Mutating a nanobody against a carrier domain

The target is a small carrier domain-containing protein. Its binding site is a mostly helical surface, with hydrophobic side chains bordered by polar and acidic ones.

Target sequence: MTADRVRAIWCRELQRDDIMPDDDFFALGGDSLIMVRIQGAFIEELGAEVLMDQLFLHPTVGSIAAYIDSRAALAP

Starting nanobody (VHH): QVQLQESGGGLVQAGGSLRLSCAVSGSSISLYIMGWYRQAPGKQREFVASILSGGHTRYRDSVKGRFTISRDNAKNTVYLQMNSLKPEDTAVYYCNALLSRQTLPAEDALYWGQGTQVTVSS

Predicted structure:
């Protein structure tokens, strides 16, 4: 599941193990640098290039995972 | 090289208002998500507000309704209007610029200002 892989990355980068799919990144203590590291991890570990504006528009595990899945469905 | 300079900080009584400015040189703010963060002594830096290049805004819950982020692309400047200030808003306020629509390493994607002190007295 994309959401499980996204959650694992967020837990590592935010140093938490209690992240739920609808928890807001900034409410969890996230900041811009942590988001840059998450963006890099998505590319390297998931093969998903997600632009920063989309990470800000989808600031929960559930929403960004759904966005990633929607982009993969459009791949050639 | 991209540089950010905050201004407008100062000492204000509780209930008062301040307007912070973040002037950007070396690049257009239209390429960035612009944000405000704050750090009180002995605490971690925390998110306050952001504005996407498309205009979408986001606020920390504790400031929502009291603070407003805005941008003026013609002046290449981002603002934070802070109303109904409380002693717990006391912090150094930093603006940042985060590249929104291109993936680059952090040192080329994320820039910080030097900060401006806001002190709210009771």
């Amino acid at each position: 599941m994309t959401a499980d892989r996204v959650r694992a990355i967020w837990c590592r980068e935010l140093q938490r193990d209690d992240i739920m799919p609808d928890d807001d990144f900034f409410a969890l203590g996230g900041d811009s640098l942590i988001m840059v590291r998450i963006q890099g991890a998505f590319i390297e570990e998931l093969g998903a290039e997600v632009l920063m504006d989309q990470l800000f528009l989808h600031p929960t595990v559930g929403s960004i995972a759904a966005y990633i899945d929607s982009r993969a469905a459009l791949a050639p | 090289q991209v540089q950010l300079q905050e201004s407008g900080g100062g000492l204000v009584q509780a209930g008062g208002s301040l307007r912070l400015s973040c002037a950007v040189s070396g690049s257009s703010i239209s390429l960035y998500i612009m944000g405000w963060y704050r750090q009180a002594p002995g605490k971690q830096r925390e998110f306050v507000a952001s504005i996407l290049s498309g205009g979408h805004t986001r606020y920390r819950d504790s400031v929502k309704g009291r603070f407003t982020i805005s941008r003026d692309n013609a002046k290449n400047t981002v603002y934070l209007q802070m109303n109904s200030l409380k002693p717990e808003d006391t912090a150094v306020y930093y603006c940042n610029a985060l590249l929104s629509r291109q993936t680059l390493p952090a040192e080329d994607a994320l820039y910080w200002g030097q900060g401006t002190q806001v002190t709210v007295s009771s």

Numbering runs sequentially along each chain and follows no antibody scheme. The target's helices contribute F26, S32, L33, V36, Q39, I43, M52, D53, F56 and L57 to the site, and its loops add D24, G30, D31, E49, V50, L51 and P59. All mutations are in the nanobody. Every structure and outcome here is a computer prediction, and none comes from an experiment.

The first candidate, I33T/L52V, is a far poorer predicted binder than the starting design. The nanobody's I33, in CDR1, rests against target M52 and F56, while its L52, in CDR2, covers target F56 and L57. The mutant cannot be placed reliably on the target. Both replacements are smaller and threonine is more polar, so this hydrophobic patch may be left poorly covered.

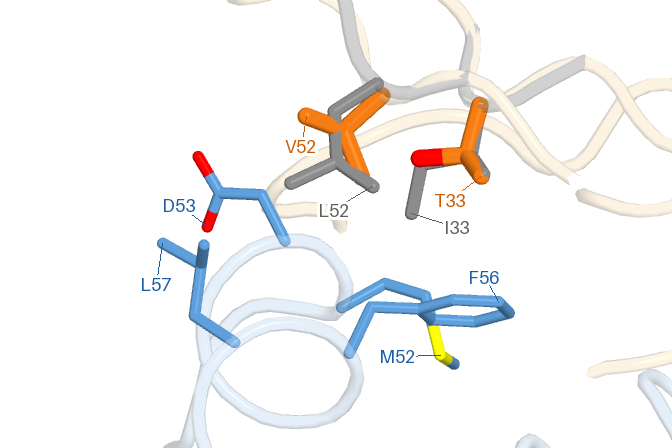
I33T/L52V laid onto the earlier pose, with old side chains in gray, new ones in orange and target M52, D53, F56 and L57 in blue. The close-ups each come from a single predicted structure, whose polar contacts are dashed; the text counts only contacts that most of the models share.

With I33Y/L110N, predicted binding is sharply reduced, and no dependable binding arrangement emerges. Tyrosine may be too bulky for the space beside target M52 and F56. In CDR3, a polar asparagine replaces the leucine that lies against target S32 and L33. Either mutation could be responsible.

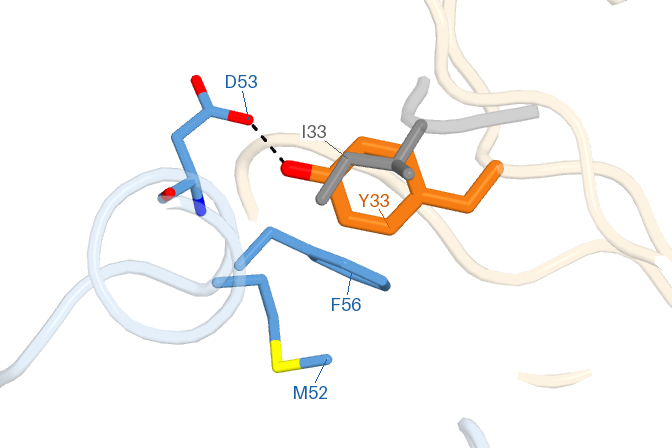
I33Y beside target M52, D53 and F56.

R58W/S100R has a strongly negative predicted effect. In CDR2, tryptophan keeps the contacts with target F26 and P59 but cannot make arginine's salt bridge to D24. In CDR3, S100 originally pairs its backbone with those of target M52 and D53, and R100 keeps only the M52 pairing. It also forms a salt bridge to target D53, while the nanobody's R101 switches from D53 to E49. New hydrogen bonds to target Q39 and D53 apparently do not compensate.

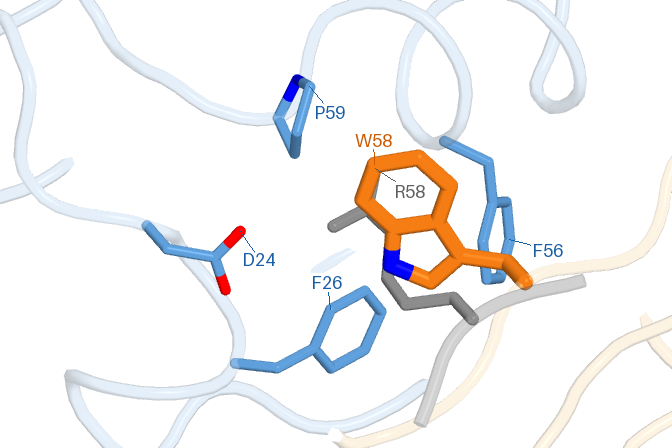
R58W with target D24, F26, F56 and P59.

Predicted affinity is lower for S100I/L110N. I100 touches target D53 but loses the backbone hydrogen bond to it, and the nanobody's R101 loses its salt bridge there. N110 gains a hydrogen bond to target S32 but leaves L33, and framework Y37 no longer bonds to the S32 side chain. The new polar contact seems a poor trade for these losses.

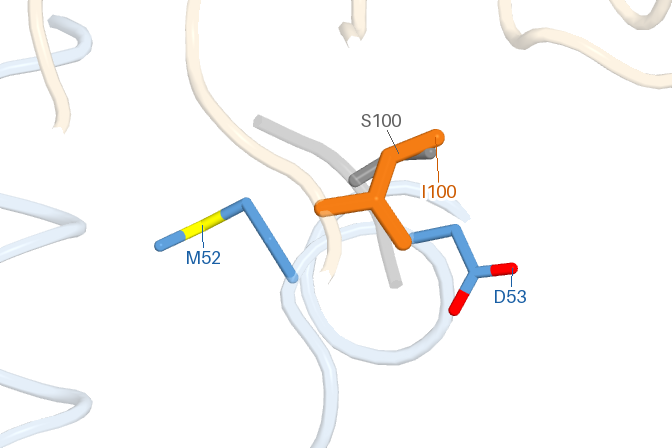
S100I next to target M52 and D53.

H56S/R58D is computed to be highly unfavorable, with no trustworthy placement on the target. In CDR2, serine removes the ring that lies against target L57. Aspartate puts a negative charge where arginine paired with target D24, so repulsion is a plausible contributor.

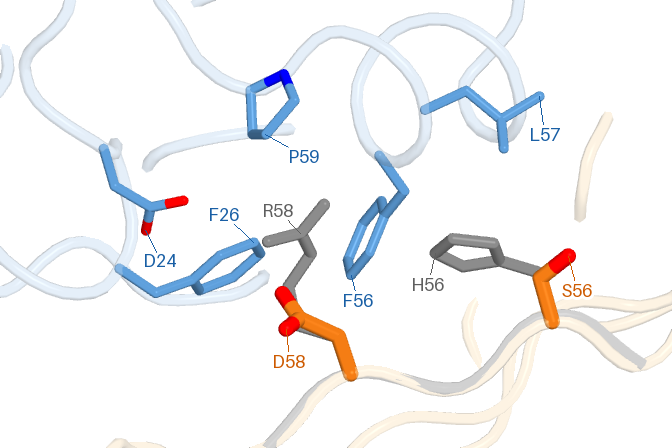
H56S/R58D laid onto the earlier pose, with target D24, F26, F56, L57 and P59.

For S50R/T103V, predicted binding is greatly reduced and the complex is too uncertain to interpret. The small CDR2 residue S50 sits against target F56, where a long, charged arginine may not fit. T103, in CDR3, touches target Q39 and I43. Valine is the milder change, keeping the shape without the hydroxyl, but the two effects cannot be separated.

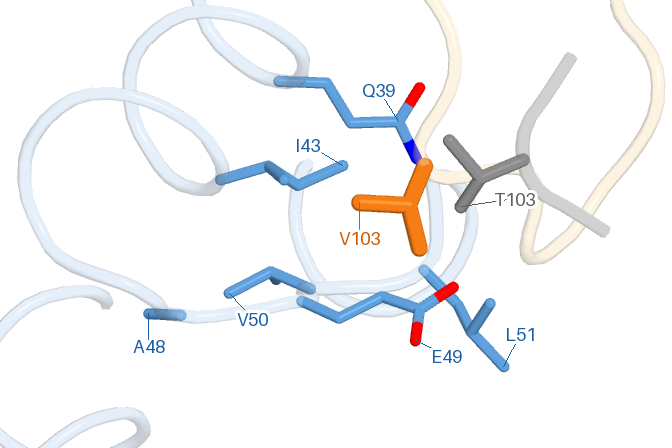
T103V laid onto the earlier pose, near target Q39, I43, E49 and L51.

Q102R/D108E gives a poorer predicted binder. In CDR3, Q102 only grazes target L51, and arginine merely brushes L51 and Q39. Neither acid at position 108 makes a lasting contact with the target. The contacts do not explain this drop.

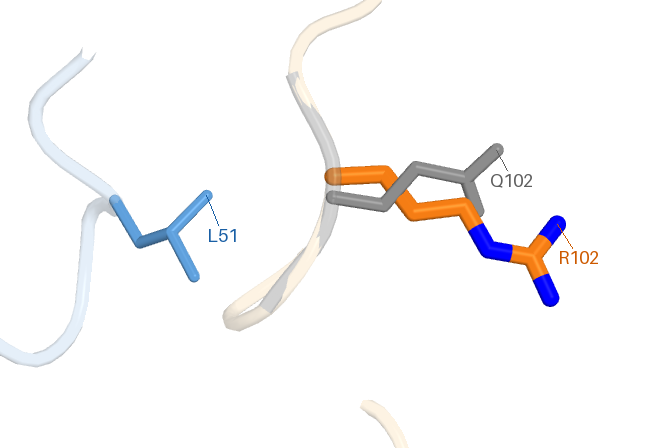
Q102R near target L51.

The predicted effect of I33Y/L52M is strongly negative, and the nanobody again has no reliable position. Both replacements offer nonpolar surface, but a broad ring and a flexible methionine differ in shape from the branched originals. The patch formed by target M52, F56 and L57 may need a close fit as well as hydrophobicity.

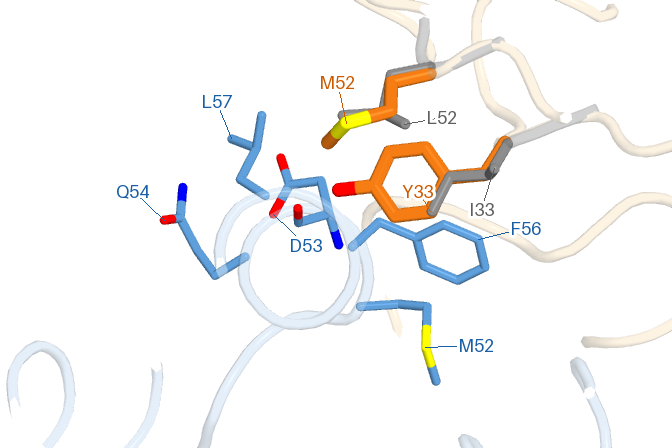
I33Y/L52M laid onto the earlier pose, with target M52, D53, Q54, F56 and L57.

L98I/L110T lowers predicted affinity by a large margin and leaves the binding arrangement unresolved. In CDR3, L98 contacts target S32, M52 and F56, and L110 contacts target S32 and L33. Both replacements branch closer to the backbone, and threonine also offers less nonpolar surface. That could disturb the fit around target S32, though neither mutation is tested alone.

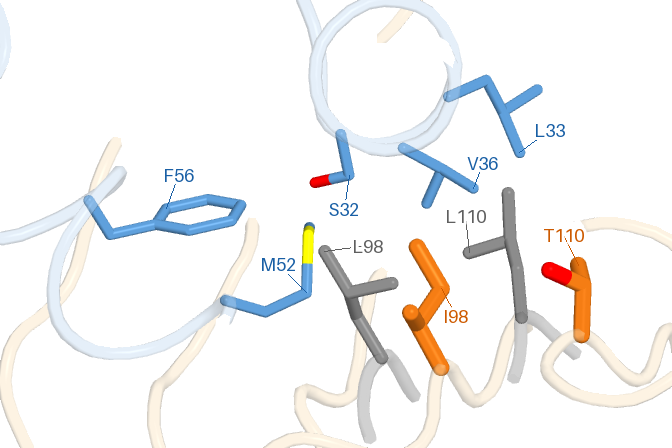
L98I/L110T with target S32, L33, V36, M52 and F56.

R58L/T103W leaves predicted binding essentially unchanged. L58 gives up target D24, F26 and P59 and touches F56 instead, while W103 spreads over target Q39, G40 and I43. At target D53, the bonds from the nanobody's S100 and R101 disappear and one from its S53 appears. Gains may offset losses, so these salt bridges do not look indispensable. The starting design remains the best design so far.

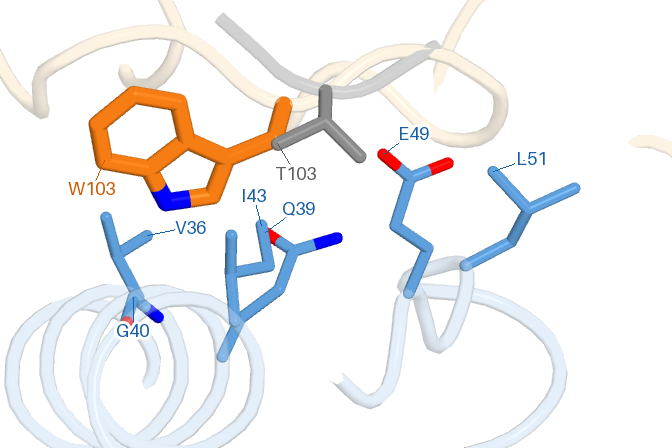
T103W with target V36, Q39, G40, I43, E49 and L51.

L98V improves predicted binding. Valine touches the same target residues as leucine, namely S32, M52 and F56, so the contacts alone do not explain the gain. A shorter hydrophobic side chain may simply fit this space more comfortably. The mutation is carried forward in the best design so far.

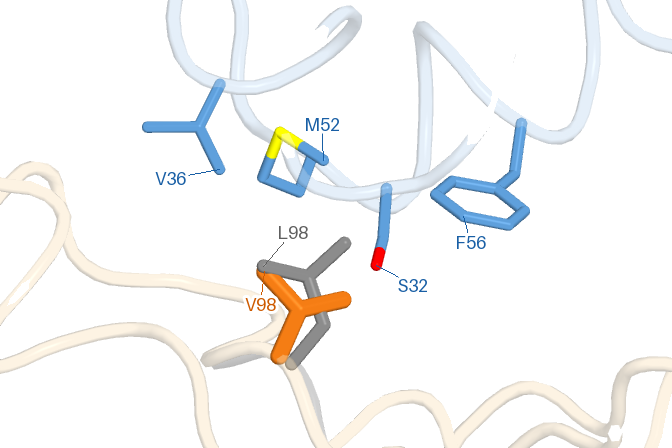
L98V among target S32, V36, M52 and F56.

Adding N96D/Q102A is computed to be favorable. In CDR3, D96 keeps the hydrogen bond to target S32, and a charged carboxylate may be a stronger acceptor for that hydroxyl. A102 trades a glancing contact with target L51 for a hydrogen bond from its own backbone to target Q39. The nanobody's R101 now rests on target L51 and its T103 against target E49, suggesting that the loop settles more closely. The credit cannot be divided, and both mutations are kept.

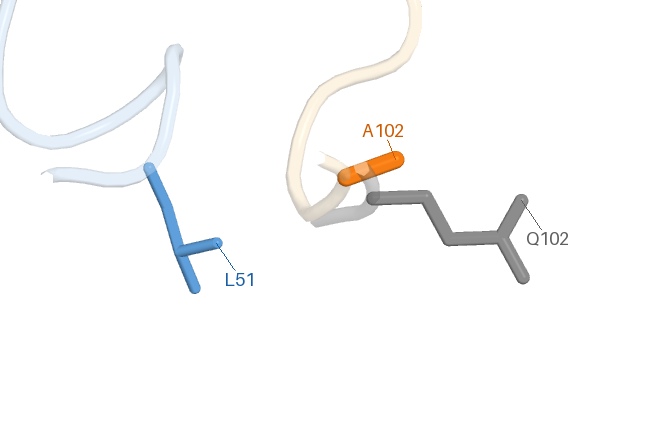
Q102A near target L51.

With T103S, predicted affinity stays about level. Threonine contacts target Q39, I43 and E49 and hydrogen bonds to E49, whereas serine only skims Q39 and I43. Losing so much with so little effect suggests that this side chain contributes modestly. The best design so far retains T103.

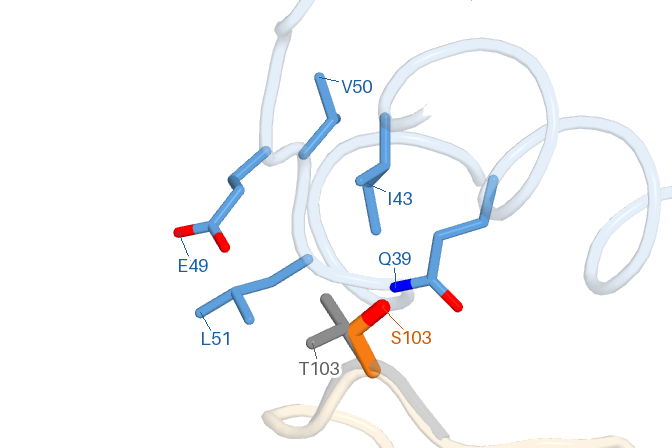
T103S with target Q39, I43, E49, V50 and L51.

R58K/A109Q makes a better predicted binder. Lysine preserves the salt bridge to target D24 and the contact with F26, though it leaves P59. In CDR3, A109 has no persistent partner, while the longer glutamine reaches target V36 and hydrogen bonds to Q39. That added contact is a plausible source of the gain, but it is not isolated from R58K. Both join the best design so far.

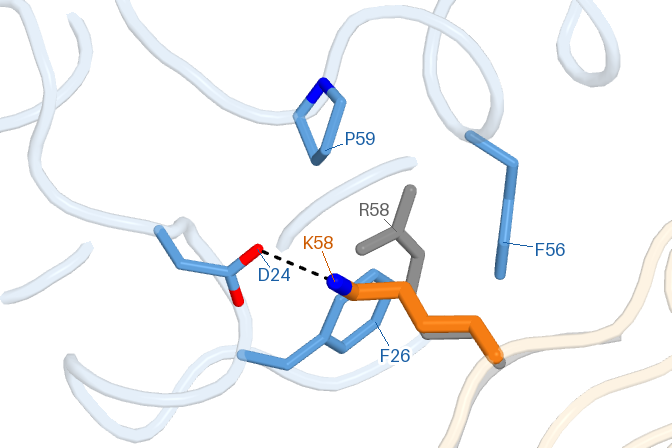
R58K with target D24, F26, F56 and P59.

Predicted binding is reduced by R101G/A102T. Glycine removes the salt bridge to target D53 and most of the contact with L51, while T102 retains the backbone hydrogen bond to target Q39. The nanobody's S100 also loses its backbone pairing with target M52 and D53, and its V98 leaves target F56. Glycine's flexibility may loosen this whole stretch of CDR3.

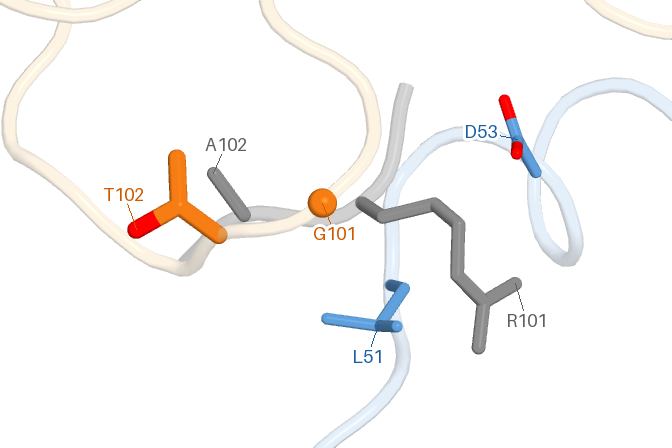
R101G/A102T near target L51 and D53.

V98L/R101T has a negative predicted effect. Leucine regains contact with target S32, which valine has lost by this stage, but the earlier single mutation already favored valine. T101 cannot form the salt bridge to target D53 and hardly reaches L51. The nanobody's S100 loses its backbone bond to target D53, its T103 draws back from target E49, and its Q109 from target V36. Added contacts from its L52 to target D53 and F56 evidently fall short, and both mutations may contribute to the decline.

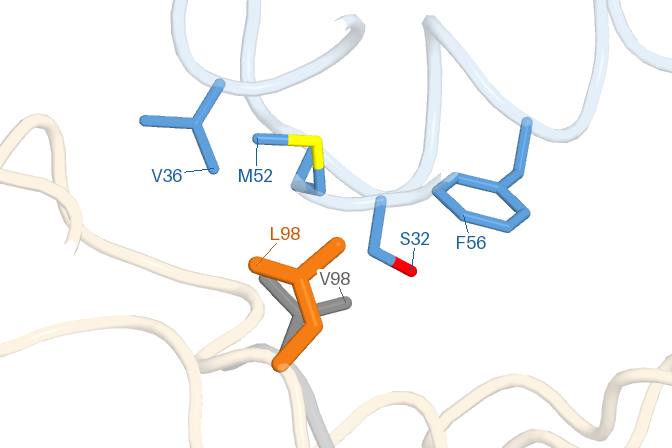
V98L among target S32, V36, M52 and F56.

L110F makes no appreciable difference to predicted binding. Phenylalanine covers target S32 and L33 as leucine does, while the nanobody's L52 picks up target F56 and its V98 picks up target S32. The position appears to accept a larger hydrophobic side chain without benefiting, so L110 stays.

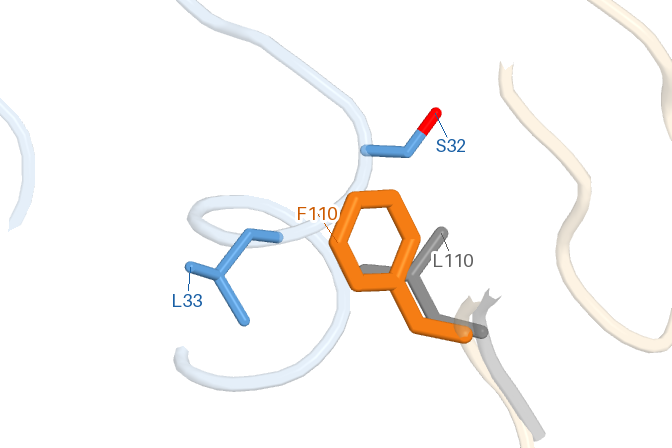
L110F beside target S32 and L33.

The best design overall carries R58K/N96D/L98V/Q102A/A109Q. It is a far better predicted binder than the start, and its interface is modelled with confidence.

Final sequence: QVQLQESGGGLVQAGGSLRLSCAVSGSSISLYIMGWYRQAPGKQREFVASILSGGHTKYRDSVKGRFTISRDNAKNTVYLQMNSLKPEDTAVYYCDAVLSRATLPAEDQLYWGQGTQVTVSS

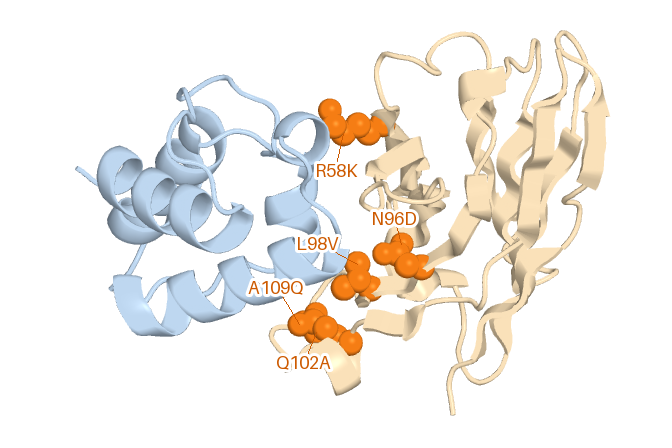
The final complex, with the target in pale blue, the nanobody in pale orange and the side chains that differ from the start as orange spheres.

The predictions favor close-fitting cover for target M52, F56 and L57, supplied by the nanobody's I33, L52, H56 and V98, with valine preferred to leucine at 98. Around target S32 and L33, they favor hydrogen-bonding partners such as Y37 and D96, plus leucine or phenylalanine at 110. Near target D24 and F26, the best design uses a positive K58, alongside framework F47 against F26.

Along CDR3, the favored arrangement has a small S100 pairing with the target backbone at M52 and D53, and R101 reaching target L51 and D53. A small residue at 102 and glutamine at 109 engage target Q39, while position 103 appears tolerant.

The predictions argue against reshaping nanobody positions 33 and 52, an acid at 58, bulk at 50 or 100, polar residues at 110 and shortening R101. These warnings come from paired mutations, so each is less certain than the isolated preference for valine at 98.